Biochemist: The target is the immunity protein Imm1 from Actinomycetes: MSREPVLRATSESGDVILDPSEDALFMMFEDLEAGDSTYLIVESLTDATGQTYAQSARNDDGTYIVEYRDGRPDRHFGADAQDMRTAHSLIAGWACEIPGWREDVTWRPVSF

The starting nanobody, numbered sequentially along its chain, is: EVQLVESGGGLVQAGGSLRLSCVASGITFNLYYVAWYRQPPGNERDWVATIHFARLEYADSVKGRFTVSRDNAKNTLYLQMNSLEPEDTATYYCWDDYAKIWGQGTLVTVSS

In silico complex, binder last:
Amino acid sequence: MSREPVLRATSESGDVILDPSEDALFMMFEDLEAGDSTYLIVESLTDATGQTYAQSARNDDGTYIVEYRDGRPDRHFGADAQDMRTAHSLIAGWACEIPGWREDVTWRPVSF
Amino acid sequence: EVQLVESGGGLVQAGGSLRLSCVASGITFNLYYVAWYRQPPGNERDWVATIHFARLEYADSVKGRFTVSRDNAKNTLYLQMNSLEPEDTATYYCWDDYAKIWGQGTLVTVSS
């Protein structure tokens, strides 16, 4: 029985990648760095509510906003990453469950 | 420095439509977290709609009648307002949450 995809990465430019590798995510970040897209989102497909995801956008000054939502709207957090490599590490860490991404930066609550 | 400039307000009869624009001047308008608010005469500023990455949210009073959208190539946020009611009379403002700035506002008057 084939395994159902568990992640979906999408970009503002319209790219869609199921179960992205670290390298695939890096290529999506390269699009942000080049100005070919404004944001990317990686969502968990195992959470049918759509409330489990991580996302990033490039700011005009070359820093990155990185956010994740941990299953509920009141568990939504954001951080600033100094550069593309740091933002990629956080998103890939979240997506691929690599330990350290939660501790590597100071996360702040984000609310509407 | 970024400034937001709203336009498209005016006088319209109940049941009519208007499309508001909010154009960023200066630097690239990063549209990952932007919103429309409105201030009815003599009242507080009320939230209307938000774009947060790929997610759109609306106040209950405008759901189904208003549509928010953006065009990154033109650095413009839009609010399409249909089926306007006298209660929609207000000065409408755009808000960029990253830059923490308001536009100057555009007046919408809906006559019965």

Structural biologist: All structures and binding effects here are predictions from modelled interfaces, not measurements.

Biochemist: What happens with Y32S in the binder's CDR1 and A54Y in CDR2?

Structural biologist: The modelled interaction gets far weaker, so the start remains the working design. Binder Tyr32 originally rests against target Ala57 and Ile65, and Ala54 against target Tyr39. Serine may leave a gap, or tyrosine may crowd its neighbours, but the candidate cannot be placed reliably enough to tell.

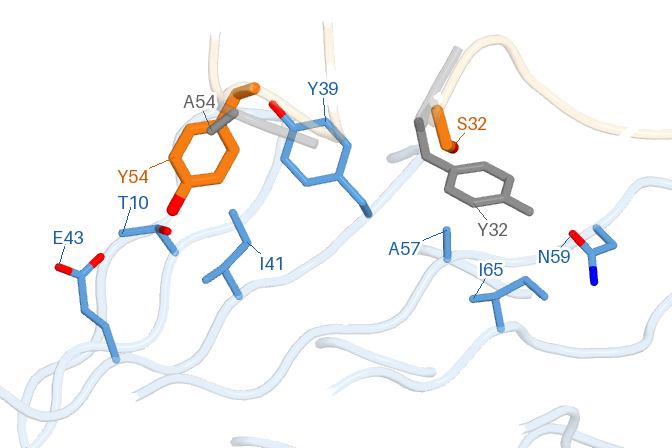
Y32S and A54Y are laid onto the earlier pose near target Tyr39, Ile41, Ala57 and Ile65, with old side chains gray, new ones orange and target residues blue. Only one of the repeated predictions is pictured each time, with dashes for its possible hydrogen bonds; the discussion ignores those that don't recur across predictions.

Biochemist: And Y32H with Y98S, in CDR3?

Structural biologist: This candidate scores far below the start. It replaces both binder tyrosines that meet target Ile65, with Tyr98 also reaching target Asn59. No dependable pose emerges, though smaller polar residues would plausibly cover that hydrophobic spot less well.

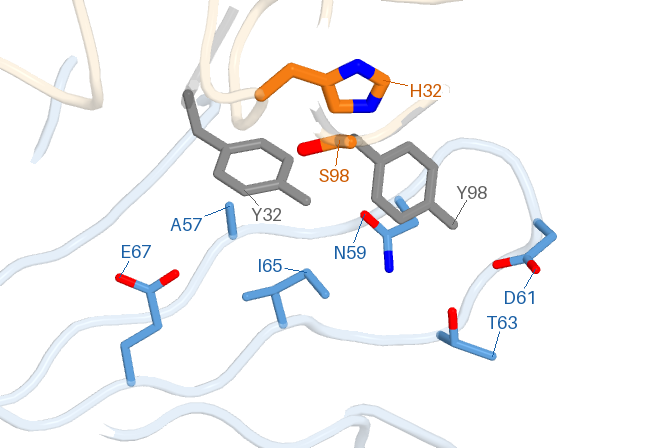
Y32H and Y98S are laid onto the earlier pose near target Ala57, Asn59 and Ile65.

Biochemist: What does F29N do in CDR1?

Structural biologist: It is predicted to boost binding and enters the working design. Binder Phe29 has no consistent partner, while asparagine grazes target Asn59 and Ile65. Such faint contact hardly explains the gain; the loop may simply settle more favorably.

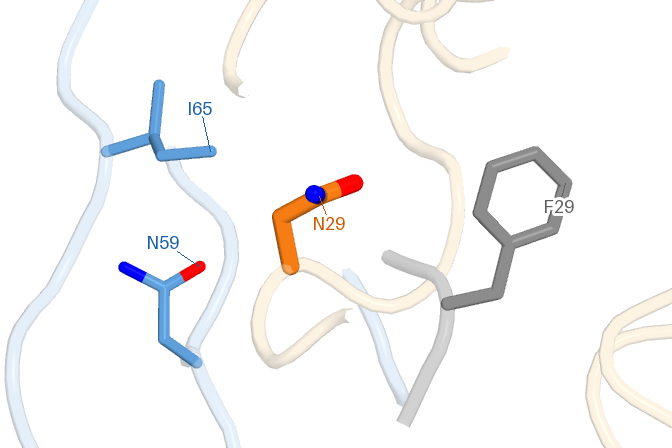
F29N is shown near target Asn59 and Ile65, with the old binder laid onto the new pose.

Biochemist: How about A54D with D97Y, in CDR3?

Structural biologist: The result is a better predicted binder, and both changes stay. Binder Asp54 keeps alanine's contact with target Tyr39 and adds Ile41. Binder Tyr97 reaches target Val110, where aspartate had no steady contact. Either could help by covering more hydrophobic surface.

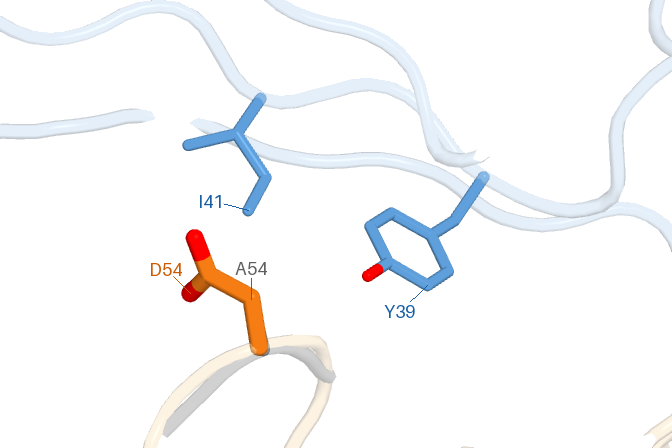
A54D is shown beside target Tyr39 and Ile41.

Biochemist: What about T28L and Y33P, both in CDR1?

Structural biologist: Predicted binding diminishes sharply, and the pose becomes uncertain. In the working design, Thr28 uses its backbone to hydrogen-bond with target Asp60, while Tyr33 lies against target Val110 and Phe112 and bonds to the Ser111 backbone. Proline removes that aromatic ring and may distort the loop, although leucine could share the blame.

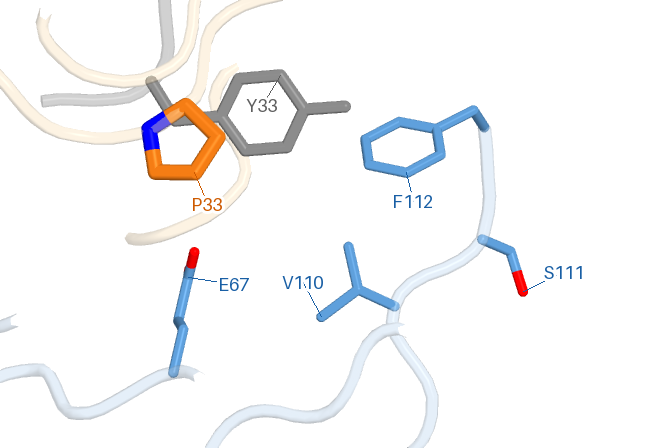
Y33P is shown with target Glu67, Val110, Ser111 and Phe112.

Biochemist: And T28E alone?

Structural biologist: It scores below the working design. The backbone hydrogen bonds to target Asp60 disappear, leaving the new glutamate only brushing that residue. Repulsion between their negative charges is a likely cause.

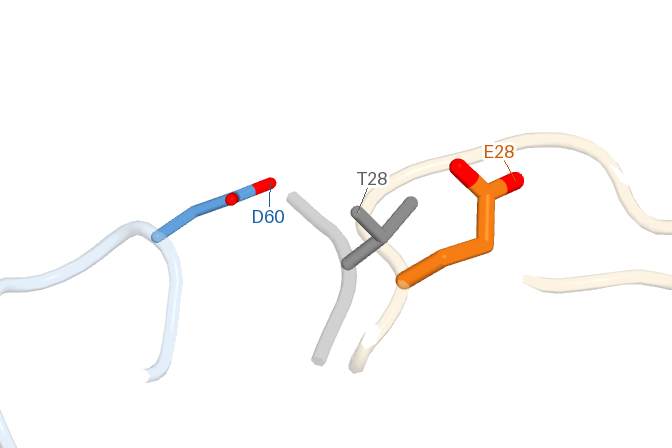
T28E is shown beside target Asp60.

Biochemist: How do Y32L and Y33F fare together?

Structural biologist: The modelled interaction gets stronger, so both are carried forward. Binder Tyr32 had been touching target Thr38 and Ala57 and bonding to the Arg58 backbone; leucine sits against target Tyr39 and Ala57. Binder Phe33 retains target Val110 and Phe112 but, lacking a hydroxyl, gives up the Ser111 bond. Elsewhere, close contact with target Glu67 passes from binder His52 to Tyr98, and binder Tyr97 leaves target Val110. Nonpolar fit seems to outweigh the lost bonds, though neither change can take sole credit.

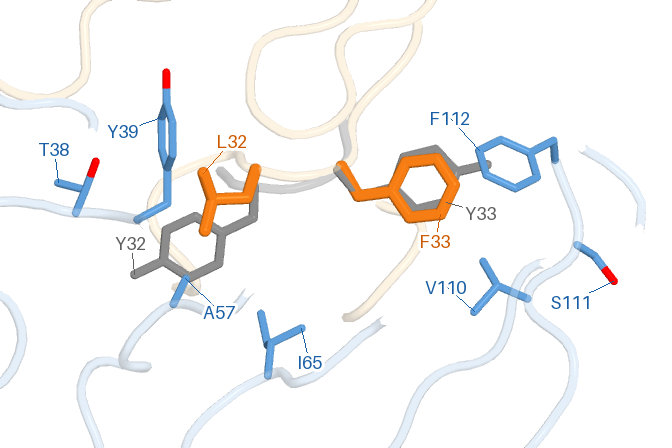
Y32L and Y33F are shown among target Thr38, Tyr39, Ala57, Val110, Ser111 and Phe112.

Biochemist: What comes of R55Q, in CDR2, with Y97R?

Structural biologist: That makes a much poorer predicted binder. The glutamine keeps arginine's contact with target Tyr53 and adds a hydrogen bond to the target's own Gln55. Binder position 97 trades contact with target Phe112 for a bond to the Ser111 backbone. Meanwhile, binder Phe33 shifts from target Val110 and Phe112 to Ile65, and binder Thr28 loses its backbone pairing with target Asp60. The new polar contacts apparently cannot compensate.

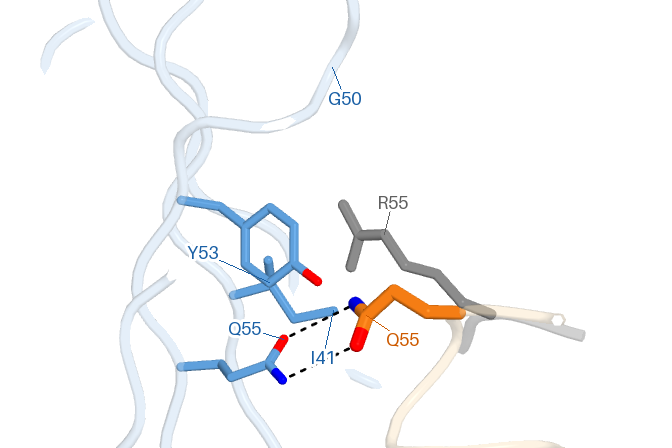
R55Q is shown with target Ile41, Gly50, Tyr53 and Gln55.

Biochemist: What about F33I?

Structural biologist: The modelled interaction gets weaker. Isoleucine touches target Phe112 but not Val110, which binder Tyr97 picks up, and binder Thr28 loses some bonding to target Asp60. A flat ring probably spans this patch better than a shorter, branched side chain.

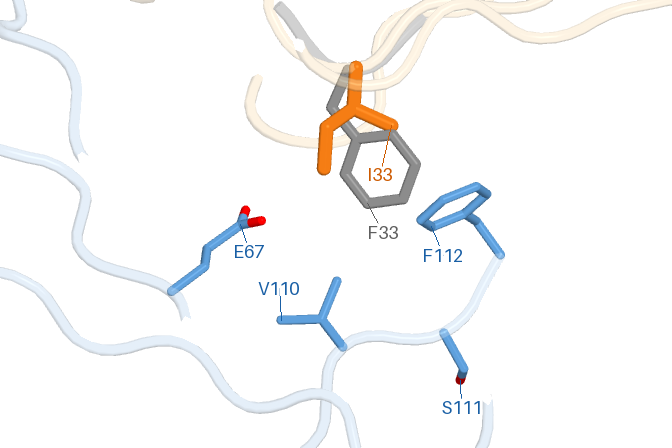
F33I is shown near target Val110, Ser111 and Phe112.

Biochemist: And N29R with F33Y?

Structural biologist: The pair scores far below the working design. Binder Arg29 leans on target Asn59, which asparagine only grazed, and the ring at binder position 33 still covers target Val110 and Phe112. The cost may lie elsewhere: binder Thr28 loses bonds to target Asp60, and binder Phe53 leaves target Ile41.

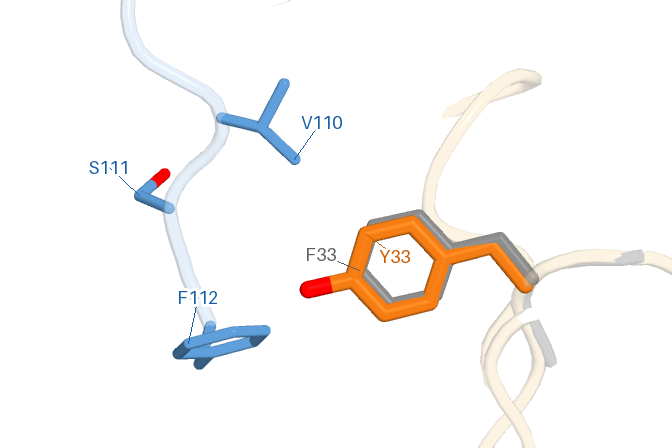
F33Y is shown beside target Val110, Ser111 and Phe112.

Biochemist: How does D54V with Y97R compare?

Structural biologist: It is less likely to bind, by the model. Valine meets target Tyr39 and Ile41, as aspartate does. Arginine again swaps target Phe112 for a Ser111 backbone bond, and binder Thr28 loses a bond to target Asp60. Losing the aromatic contact may matter, but this candidate doesn't isolate it.

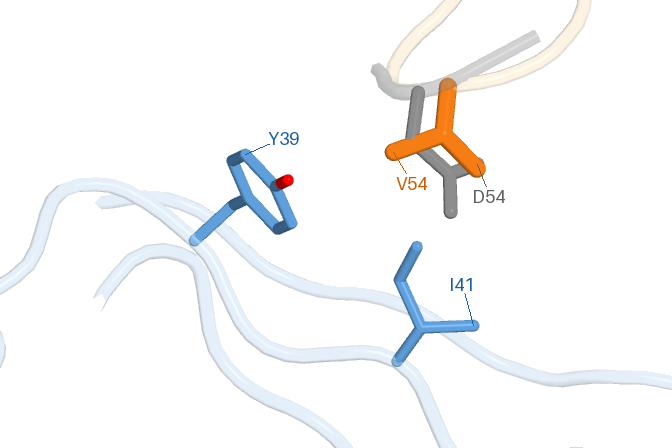
D54V is shown with target Tyr39 and Ile41.

Biochemist: What does T28K do?

Structural biologist: It scores about level, so threonine stays. Lysine preserves the backbone pairing with target Asp60, loses threonine's other bonds there, and gains contact with target Asn59 and a salt bridge to Asp61. Set beside the glutamate result, this suggests the acidic loop accepts positive charge more readily than negative.

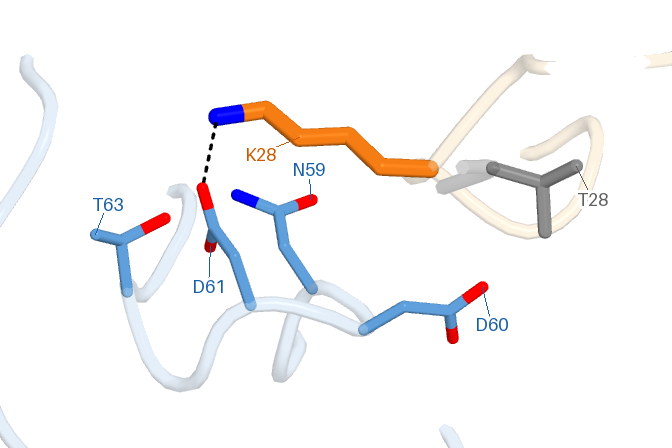
T28K is shown near target Asn59, Asp60 and Asp61.

Biochemist: And Y98R?

Structural biologist: It is predicted to diminish binding greatly. Binder Tyr98 lies against target Ile65 and Glu67 and hydrogen-bonds to the latter. Arginine keeps target Ile65 but abandons Glu67 for a salt bridge with Asp80, while binder Thr28 loses its backbone pairing with target Asp60. A ring with a polar tip appears to suit this site better than a flexible, charged chain.

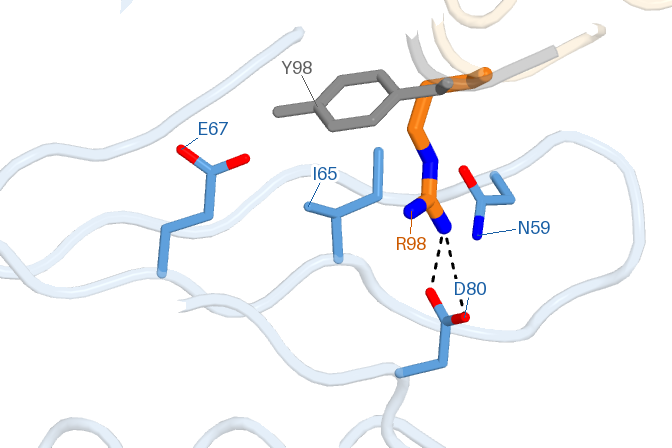
Y98R is shown among target Asn59, Ile65, Glu67 and Asp80.

Biochemist: What happens with F53L, in CDR2, and Y97W?

Structural biologist: The modelled interaction becomes much weaker. Binder Phe53 spans target Tyr39, Ile41, Gln55, Ser56 and Ala57, whereas leucine falls short of Ser56 and Ala57. Tryptophan meets target Val110 instead of Phe112, binder Phe33 moves off Val110 toward target Ala57, Ile65 and Glu67, and bonding to target Asp60 thins. Both reduced strand coverage and this rearrangement could contribute.

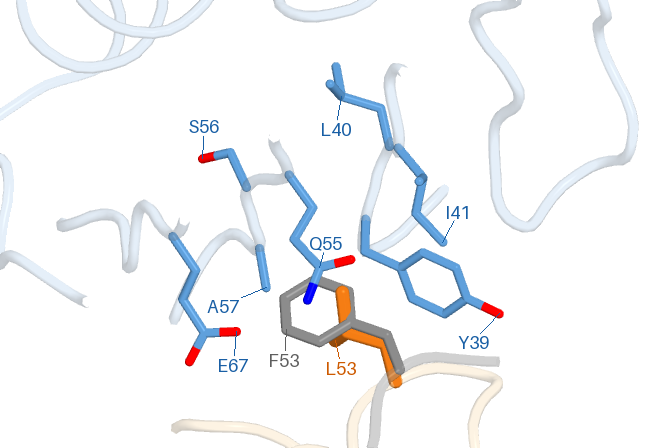
F53L is shown against target Tyr39, Ile41, Gln55, Ser56 and Ala57.

Biochemist: How about D54N?

Structural biologist: Predicted binding is essentially unchanged, and aspartate stays. Asparagine touches the same target residues, Tyr39 and Ile41, so the negative charge seems dispensable. A new salt bridge from binder Arg55 to target Glu43 brings no net gain.

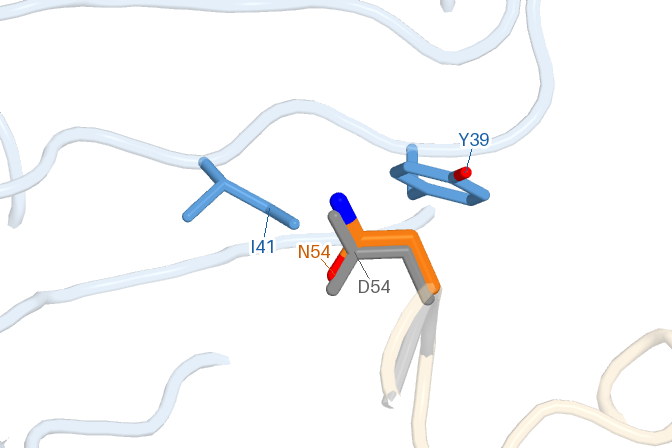
D54N is shown beside target Tyr39 and Ile41.

Biochemist: And I27N, in CDR1, with F53W?

Structural biologist: This is a poorer predicted binder. Binder Ile27 skims target Asp60 and Asp61, while asparagine settles against Asp60. Tryptophan keeps phenylalanine's partners and adds target Ile65 and Glu67. However, binder His52 leaves target His76 and binder Thr28 loses a bond to target Asp60, so the extra bulk may disturb its surroundings.

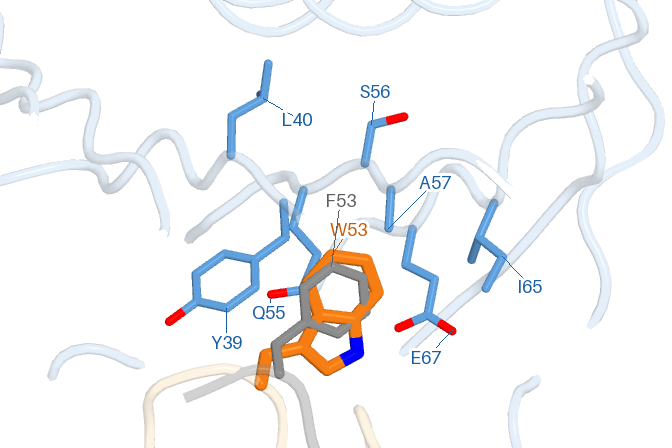
F53W is shown with target Tyr39, Gln55, Ala57, Ile65 and Glu67.

Biochemist: What of F53L with D54F?

Structural biologist: It scores far below the working design. Leucine again misses target Ser56 and Ala57, while binder Phe54 reaches only aspartate's existing partners, target Tyr39 and Ile41. A ring next door seemingly cannot replace the one removed, even with a new hydrogen bond from binder His52 to target Gln55.

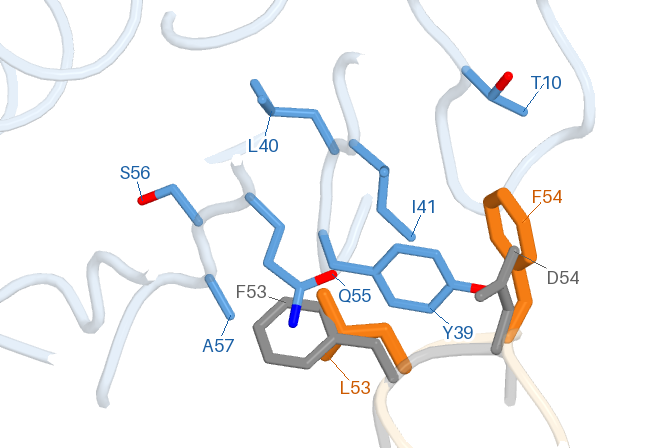
F53L and D54F are shown among target Tyr39, Ile41, Gln55, Ser56 and Ala57.

Biochemist: And F53Y with Y97Q?

Structural biologist: Together they are predicted to diminish binding. Tyrosine retains phenylalanine's contacts, while glutamine exchanges target Phe112 for a Ser111 backbone bond. Binder His52 gains a bond to target Gln55 but leaves His76. The lost ring at binder position 97 is a plausible cause, though the added hydroxyl could also matter.

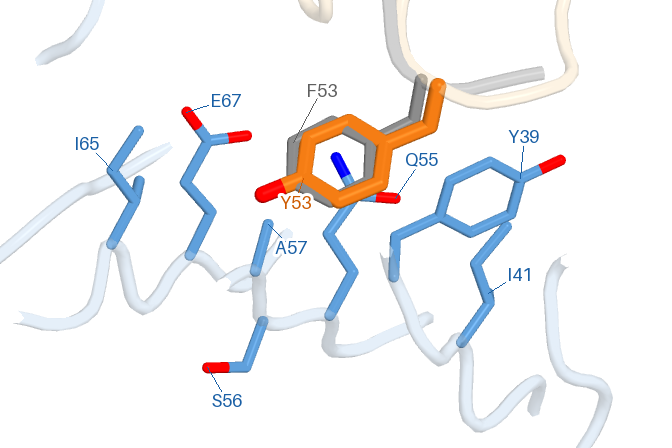
F53Y is shown near target Tyr39, Ile41, Gln55, Ser56 and Ala57.

Biochemist: Which design comes out best overall?

Structural biologist: The one carrying F29N, Y32L, Y33F, A54D and D97Y, a far better predicted binder than the start, with a confidently modelled interface: EVQLVESGGGLVQAGGSLRLSCVASGITNNLLFVAWYRQPPGNERDWVATIHFDRLEYADSVKGRFTVSRDNAKNTLYLQMNSLEPEDTATYYCWDYYAKIWGQGTLVTVSS

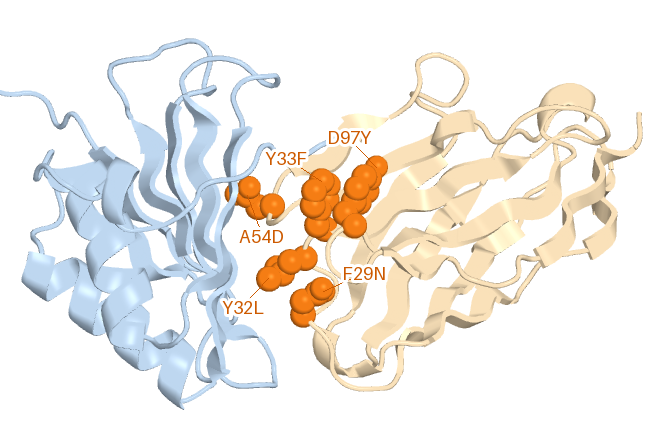
The final complex shows the target in pale blue and the binder in pale orange, with side chains that differ from the start as orange spheres.

Biochemist: So what does this target want from a binder?

Structural biologist: The predictions favor well-fitted hydrophobic contact supported by hydrogen bonds. They favor binder Phe53 across the target's strands, Leu32 against target Tyr39 and Ala57, and Phe33 and Tyr97 over the target's Val110 and Phe112 patch, although much of that evidence comes from paired changes. Binder Tyr98 and His52 supply hydrogen bonds to target Glu67, and binder Arg55 rests on target Tyr53.

Binder position 28 does best with threonine or lysine, keeping its backbone paired with target Asp60. Position 29 prefers asparagine to phenylalanine, and position 54 accepts aspartate or asparagine. The predictions discourage glutamate at 28, isoleucine at 33 and arginine at 98, as well as combinations that shrink Phe53, put proline at 33 or place small polar residues at 32. In these models, a new hydrogen bond or salt bridge does not make up for losing a well-seated ring.